# Tuning a minibinder against a fervidolysin-like prodomain

The target is a fervidolysin-like N-terminal prodomain domain-containing protein from the Cyanobacteriota/Melainabacteria group.

Target sequence: MPDSPQHVPNQILLMIKSATSDQEAAAAIAKCGGVIIKQNSNGRLRSVLIEAKDVESTIEQLKLSNCFDAIQPNYISKIPE

Starting binder: MSEEEEKKEKIEEFEKLLKIFKKEARRIAKEKGVKDFKKYLFSPELAMPLKVLINFMLQVKDEYPDVYEKLKKLFNKMMEE

Here is the predicted structure of the unmutated complex.
């Protein structure tokens, strides 16, 4: 039986919508109590790693903001073959 | 919603993320003059956005292993072109 994927506790990986400004994304993150740990600055392909106390509830709040194309727990990943 | 509808939504969401990733990665590669797009996709500059795609697949693998196999095919197709 394969093990479920492991994730880093209290971390959420986000991808910012191209139409959303950095300020709008930061405000949405702060509103739900998230703290930015790391962000990618490759122009329009922007990803943010945040810390949050309650991953499940924070994901739901971030979904409601409509600022993000992807909202996920931060899985410990290896690139699949 | 039904299991079949949820599986369809996961596939559609992943296709959307793949489209965004491919489009924006090609745009950045063109701006930088990169010749080998496939090799560029695994560069450190794209590590976080690529992780978004991989984490999506891992979340699906935990819930719907059969859908995960389809997502893997879509991901590999994007890597080829």
């Amino acid at each position: 039986m394969p093990d479920s994927p492991q994730h880093v506790p209290n971390q959420i990986l986000l991808m910012i919508k191209s139409a959303t400004s950095d300020q709008e994304a930061a405000a949405a993150i702060a509103k739900c109590g998230g703290v930015i740990i790391k962000q990618n600055s490759n122009g329009r392909l922007r990803s943010v790693l945040i810390e949050a106390k309650d991953v499940e509830s924070t994901i739901e709040q971030l979904k409601l903001s409509n600022c993000f194309d992807a909202i996920q727990p931060n899985y410990i990943s290896k690139i699949p073959e | 919603m039904s299991e079949e509808e949820e599986k369809k939504e996961k596939i559609e969401e992943f296709e959307k993320l793949l489209k965004i990733f491919k489009k924006e990665a090609r745009r950045i590669a063109k701006e930088k003059g990169v010749k080998d797009f496939k090799k560029y996709l695994f560069s450190p500059e794209l590590a976080m956005p690529l992780k978004v795609l991989i984490n999506f697949m891992l979340q699906v693998k935990d819930e719907y292993p059969d859908v995960y196999e389809k997502l893997k095919k879509l991901f590999n197709k994007m890597m080829e072109e």

All structures and binding effects here come from computation, not measurement.

## Trial 1

Three binder residues change: leucine 17 to isoleucine, proline 49 to glutamine and valine 52 to asparagine. On the target, Leu17 touches Asp69 and Ala70, Pro49 meets Asn40 and Leu45, and Val52 rests on Leu13 and Met15.

The predicted loss is large, with no reliable bound structure. Polar amides may suit this greasy patch poorly, though no single change can be blamed. The starting design remains the parent.

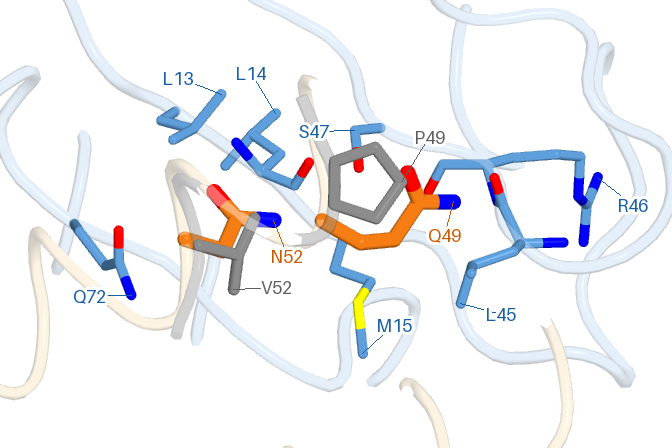
Valine 52 to asparagine and proline 49 to glutamine, overlaid on the parent's pose near target Leu13, Met15 and Leu45, with old side chains gray, new ones orange and target residues blue. The close-ups each come from a single predicted structure, whose polar contacts are dashed; a bond that most other predictions lack is treated as absent in the text.

## Trial 2

The change is glutamine 59 to tryptophan, in the binder's third helix, where the glutamine leans on target Tyr75.

Predicted affinity rises, and this becomes the parent. Trp59 keeps that contact and also reaches the target's Ile59, Gln72 and Pro73. Its broad ring probably buries surface that glutamine leaves uncovered.

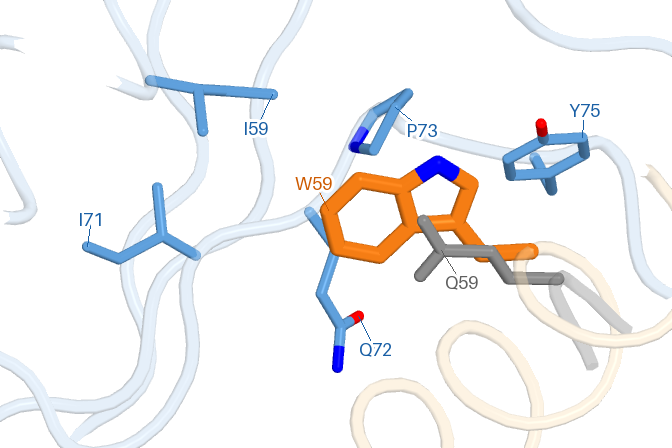
Glutamine 59 to tryptophan, with target Ile59, Gln72, Pro73 and Tyr75.

## Trial 3

This trial combines glutamate 13 to aspartate, isoleucine 20 to alanine and proline 49 to aspartate. Binder Glu13 has no lasting partner on the target, while Ile20 touches target Met15 and Asp69, and Pro49 touches target Leu45.

The variant is expected to be a much weaker binder. Ala20 only grazes target Leu45. Asp49 hydrogen-bonds to target Asn40 and Ser47, but puts a charge against Met15 and Leu45. The new bonds may not repay the lost packing and the cost of burying that charge.

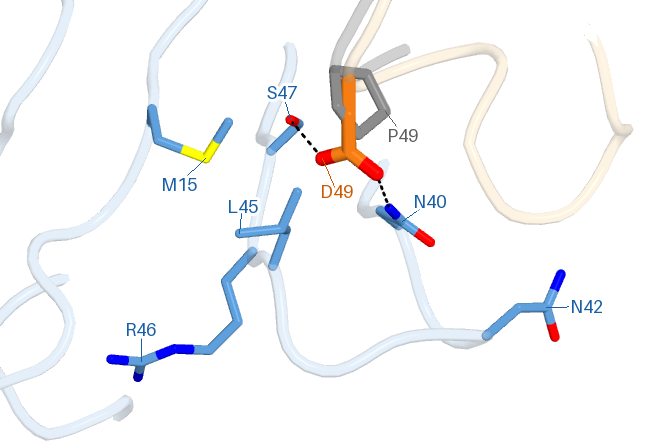
Proline 49 to aspartate, with target Met15, Asn40, Leu45 and Ser47.

## Trial 4

Glutamate 13 to aspartate is now paired with valine 52 to lysine. Glu13 makes no steady target contact, whereas Val52 sits on target Leu13 and Met15.

Predicted affinity falls steeply, and no dependable pose emerges. A long, charged side chain on a hydrophobic patch is the likelier culprit, although the aspartate is never tested alone.

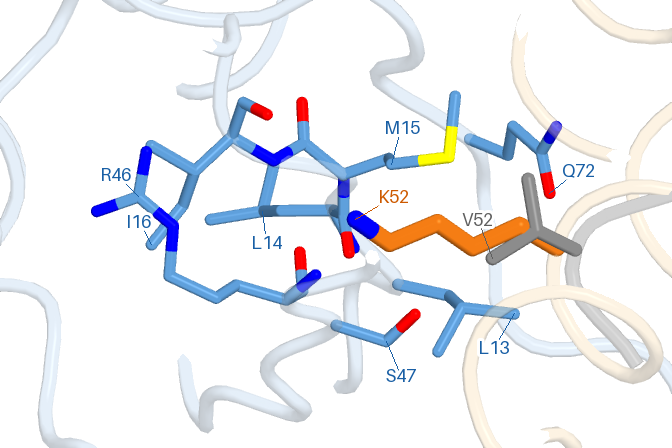
Valine 52 to lysine, overlaid on the parent's pose near target Leu13, Met15 and Gln72.

## Trial 5

Next comes asparagine 55 to glutamine, in the third helix. The asparagine nestles among target Leu13, Gln72, Asn74 and Tyr75, hydrogen-bonding to Gln72 and to the backbone of Pro73 and Tyr75.

One extra methylene is predicted to diminish binding sharply. Gln55 bonds to target Asn74 and the Tyr75 backbone but loses Leu13, Gln72 and Pro73, and binder Lys51 also gives up hydrogen bonds. The site seems too tight for the longer side chain.

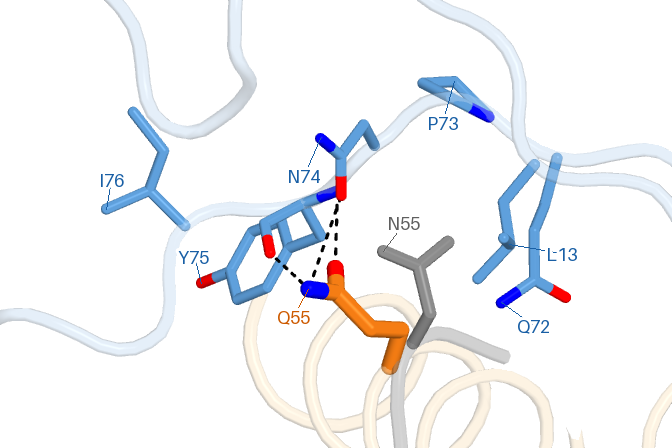
Asparagine 55 to glutamine, with target Gln72, Pro73, Asn74 and Tyr75.

## Trial 6

The change is tryptophan 59 to alanine, where the ring covers the target's Ile59, Gln72, Pro73 and Tyr75.

The result is a predicted loss, so tryptophan stays. Of those partners, alanine reaches only Tyr75, supporting the idea that the ring earns its place by covering surface.

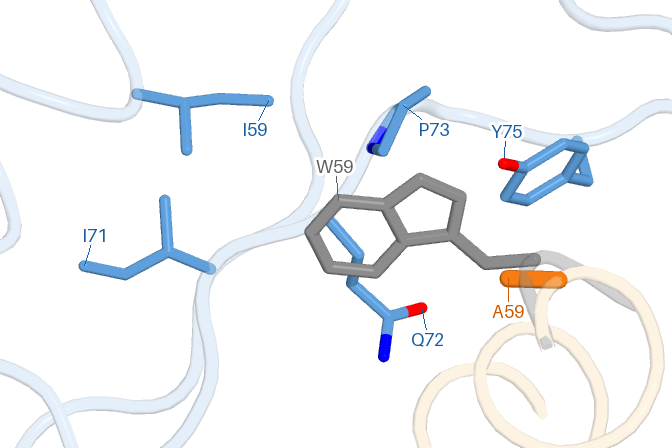
Tryptophan 59 to alanine, with target Ile59, Gln72, Pro73 and Tyr75.

## Trial 7

The changes are isoleucine 20 to tryptophan, methionine 48 to valine and tryptophan 59 to tyrosine. Ile20 touches target Met15 and Asp69, Met48 lies across target Lys38, Gln39, Asn40, Ser47 and Val48, and Trp59 covers the patch around target Pro73.

This design is far inferior by the score, and its placement is uncertain. Crowding at 20, shorter reach at 48 and a smaller ring at 59 could each contribute.

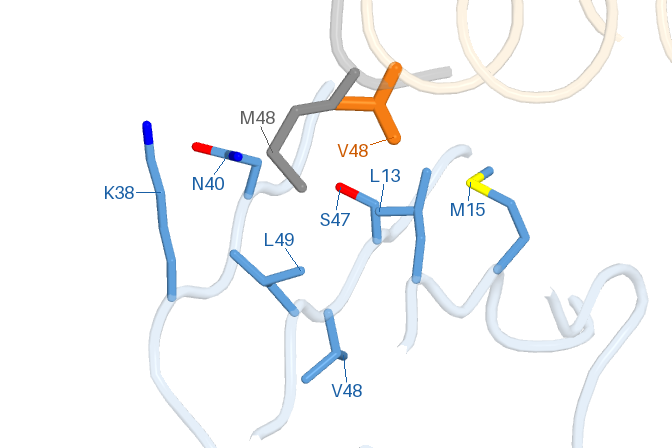
Methionine 48 to valine, with target Lys38, Asn40, Ser47 and Val48.

## Trial 8

Arginine 27 to leucine comes with asparagine 55 to serine. Arg27, in the first helix, presses against the like-charged target Arg44, while Asn55 bonds to target Gln72 and the nearby backbone.

The pair is predicted to boost binding and is carried forward. Leu27 still touches Arg44, presumably without the repulsion. Ser55 keeps a bond to the target's Tyr75 backbone, although binder Lys51 loses its hydrogen bonds to the target. The gain cannot be assigned to either change alone.

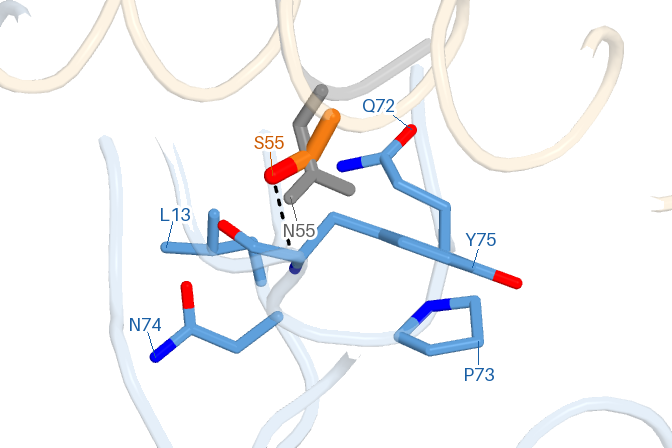
Asparagine 55 to serine, with target Gln72, Pro73 and Tyr75.

## Trial 9

Here we have leucine 50 to glutamate, serine 55 to threonine and phenylalanine 56 to histidine. Leu50 has no steady target contact, Ser55 bonds to the target's Tyr75 backbone, and Phe56 rests on target Gln72.

Predicted affinity falls. Glu50 finds no partner and His56 only brushes Gln72. Thr55 trades the backbone bond for one to Gln72 and touches target Leu13 and Tyr75. With contacts both gained and lost, the cause is unclear.

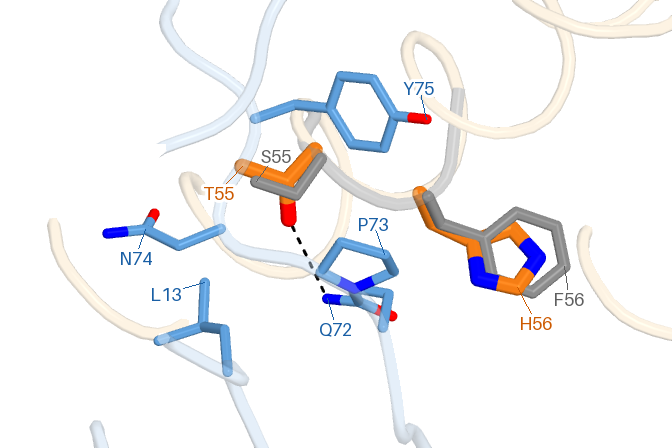
Serine 55 to threonine and phenylalanine 56 to histidine, with target Leu13, Gln72 and Tyr75.

## Trial 10

This trial makes isoleucine 20 to leucine, leucine 50 to tryptophan and phenylalanine 56 to asparagine. Ile20 now touches target Asp69, Leu50 has no regular partner, and Phe56 lies against target Gln72.

The combination gives a predicted gain and becomes the parent. Leu20 keeps the Asp69 contact, Trp50 makes no steady one, and Asn56 adds a hydrogen bond to Gln72. Pairing those two amides is a plausible source of the gain, but it is not isolated.

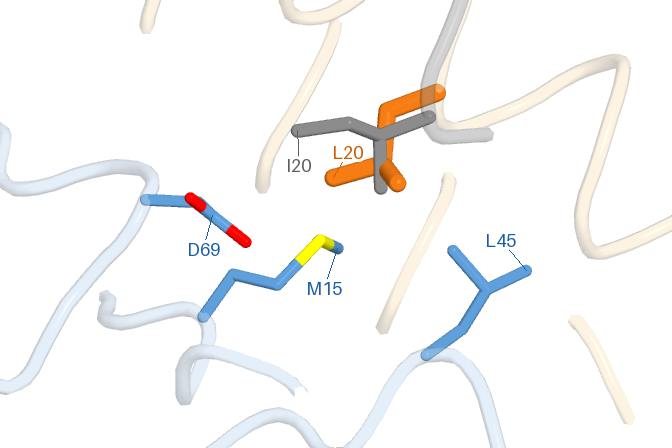
Isoleucine 20 to leucine, with target Met15, Leu45 and Asp69.

## Trial 11

In the first helix, alanine 25 to serine joins leucine 27 to methionine. Ala25 skims target Leu45, and Leu27 leans on target Arg44.

Predicted affinity hardly moves, so the parent stays. Both contacts persist, suggesting that either uncharged, greasy side chain will do beside Arg44.

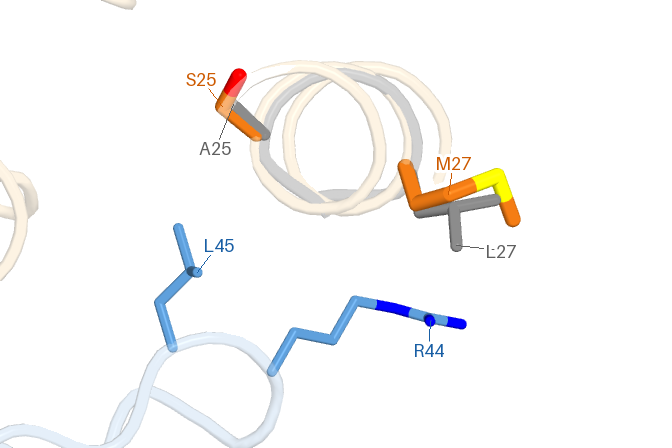
Leucine 27 to methionine and alanine 25 to serine, with target Arg44 and Leu45.

## Trial 12

The change is tryptophan 50 to leucine, at a third-helix position with no steady target contact.

The score is about level, and the parent is kept. Leucine finds no lasting partner either, so the tryptophan probably contributed little in trial 10.

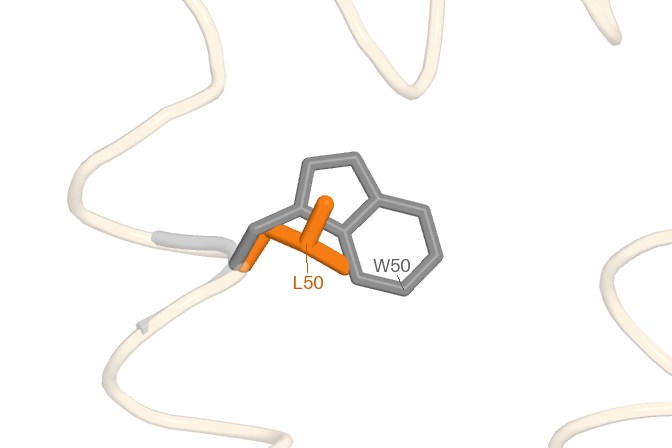
Tryptophan 50 to leucine, with no target residue near enough to draw.

## Trial 13

The third helix receives methionine 48 to glutamate, leucine 58 to phenylalanine and tryptophan 59 to glutamate. Met48 spans the target surface around Asn40 and Ser47, Leu58 touches target Pro5 and Tyr75, and Trp59 covers the target's Pro73 patch.

A large predicted loss follows. Glu48 forms a salt bridge with target Lys38 but loses methionine's other partners, and Glu59 keeps only Tyr75. Phe58 adds target Ser77. Neither addition appears to make up for the lost packing.

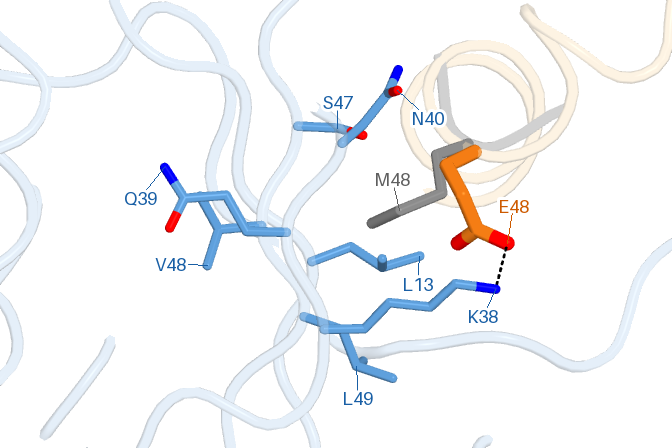
Methionine 48 to glutamate, with target Lys38, Gln39, Asn40, Ser47 and Val48.

## Trial 14

The same positions, starting from the same contacts, take methionine 48 to serine, leucine 58 to methionine and tryptophan 59 to lysine.

This too is expected to be a far weaker binder. On the target, Ser48 reaches only Asn40, Lys59 keeps just Pro73 and Tyr75, and Met58 adds Ser77. Shrinking coverage at 48 and 59 is again the likely cost, though the changes cannot be separated.

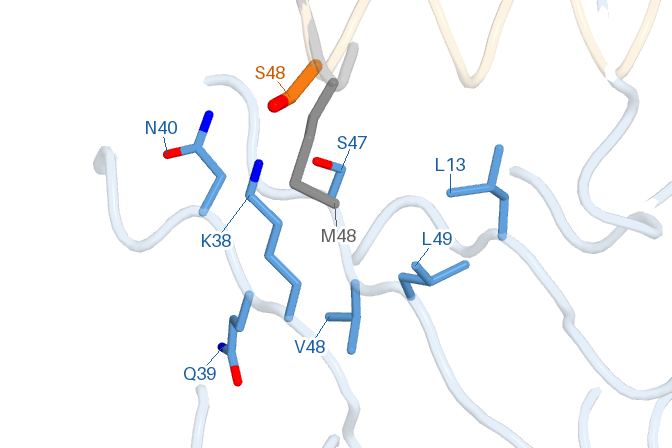
Methionine 48 to serine, with target Lys38, Asn40, Ser47 and Val48.

## Trial 15

Glutamate 31 to glutamine alters a first-helix residue that forms a salt bridge with target Arg44.

Predicted binding is essentially unchanged, and the parent stays. Gln31 scarcely meets Arg44, so the bridge seems to be worth little, as is common for charge pairs exposed to water.

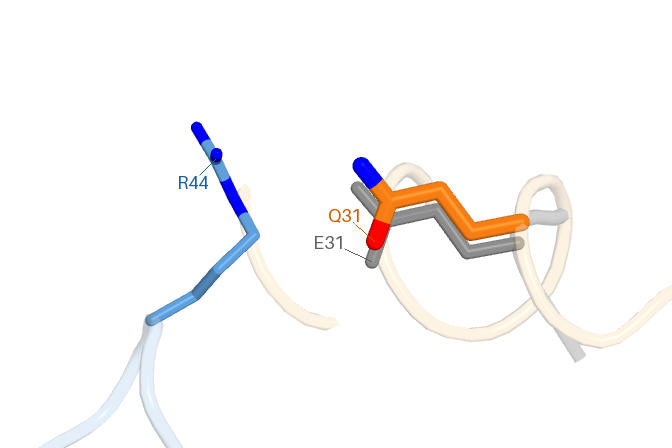
Glutamate 31 to glutamine, with target Arg44.

## Trial 16

The change is aspartate 62 to valine, in the third helix. Asp62 touches target Pro5 and Tyr75 and hydrogen-bonds to the latter.

There is no clear predicted gain or loss, so aspartate remains. Valine touches both residues without the bond, which may be dispensable or offset by nonpolar packing.

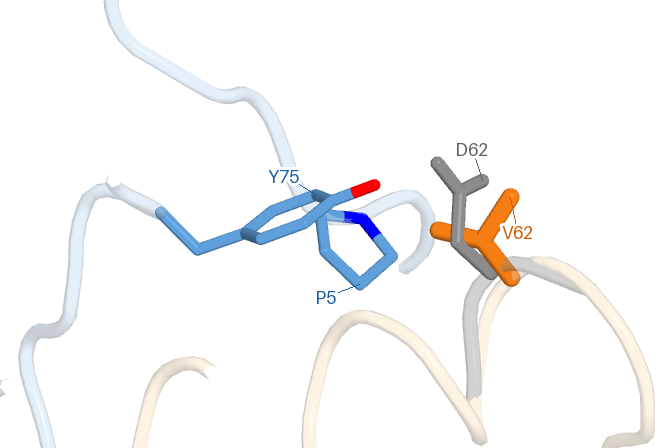
Aspartate 62 to valine, with target Pro5 and Tyr75.

## Trial 17

The changes are leucine 41 to tyrosine, tryptophan 50 to leucine and methionine 79 to leucine, in the binder's second, third and fourth helices. None of the old residues steadily touches the target.

The variant is superior by the score, and all three are kept. Leu50 now meets target Ile79, while binder Tyr41 and Leu79 make no lasting contact. Binder Lys16 and Leu17 engage target Asp69, and binder Glu24 bonds to the target's Arg44 backbone. Since leucine 50 alone was neutral, the other changes may help by adjusting how the helices sit, but the contacts do not settle this.

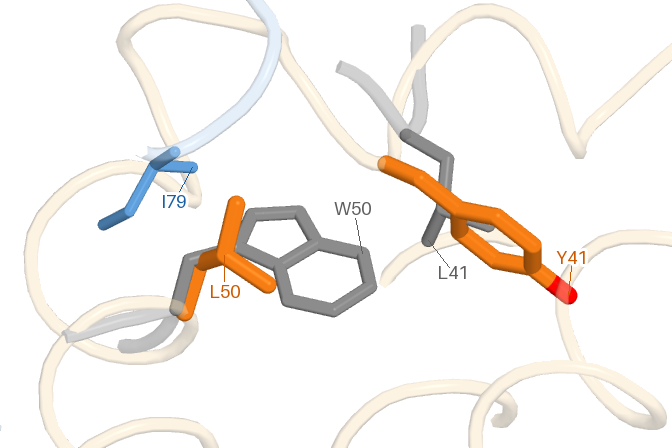
Tryptophan 50 to leucine and leucine 41 to tyrosine, with target Ile79.

## What this target wants

The trial 17 design is the best overall. It is expected to be a much stronger binder than the start, and its interface is modelled with confidence.

Final binder: MSEEEEKKEKIEEFEKLLKLFKKEARLIAKEKGVKDFKKYYFSPELAMPLKVLISNMLWVKDEYPDVYEKLKKLFNKMLEE

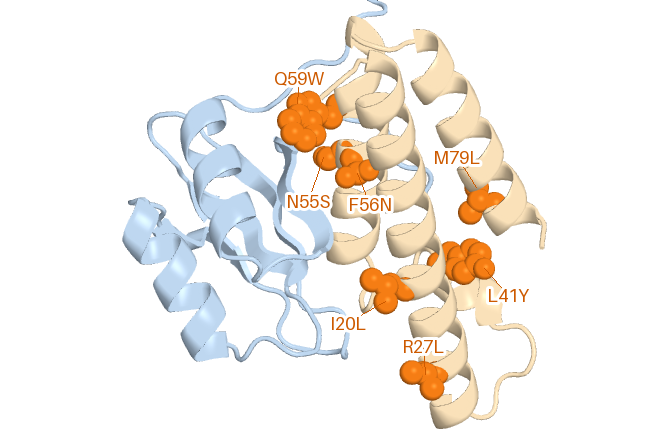
The final complex, with the target pale blue, the binder pale orange and side chains that differ from the start as orange spheres.

The predictions favor an interface carried by the binder's third helix. The clearest preferences are a large ring at 59, with tryptophan covering the target's Ile59, Gln72, Pro73 and Tyr75, and a short polar residue at 55, serine or asparagine, bonding to the target backbone.

Grouped changes give less direct support for a long, nonpolar methionine at 48, proline at 49 against target Leu45, and valine at 52 on target Leu13 and Met15. They also favor asparagine at 56 facing target Gln72 and, in the first helix, a medium aliphatic residue at 20 and leucine or methionine at 27 beside target Arg44. Binder positions 31 and 62 look more forgiving.

The predictions argue against glutamine at 55, alanine at 59 and probably a positive charge facing target Arg44. Every variant with a charged or polar replacement at 48, 49 or 52 shows a large predicted loss, even when it gains a hydrogen bond or salt bridge.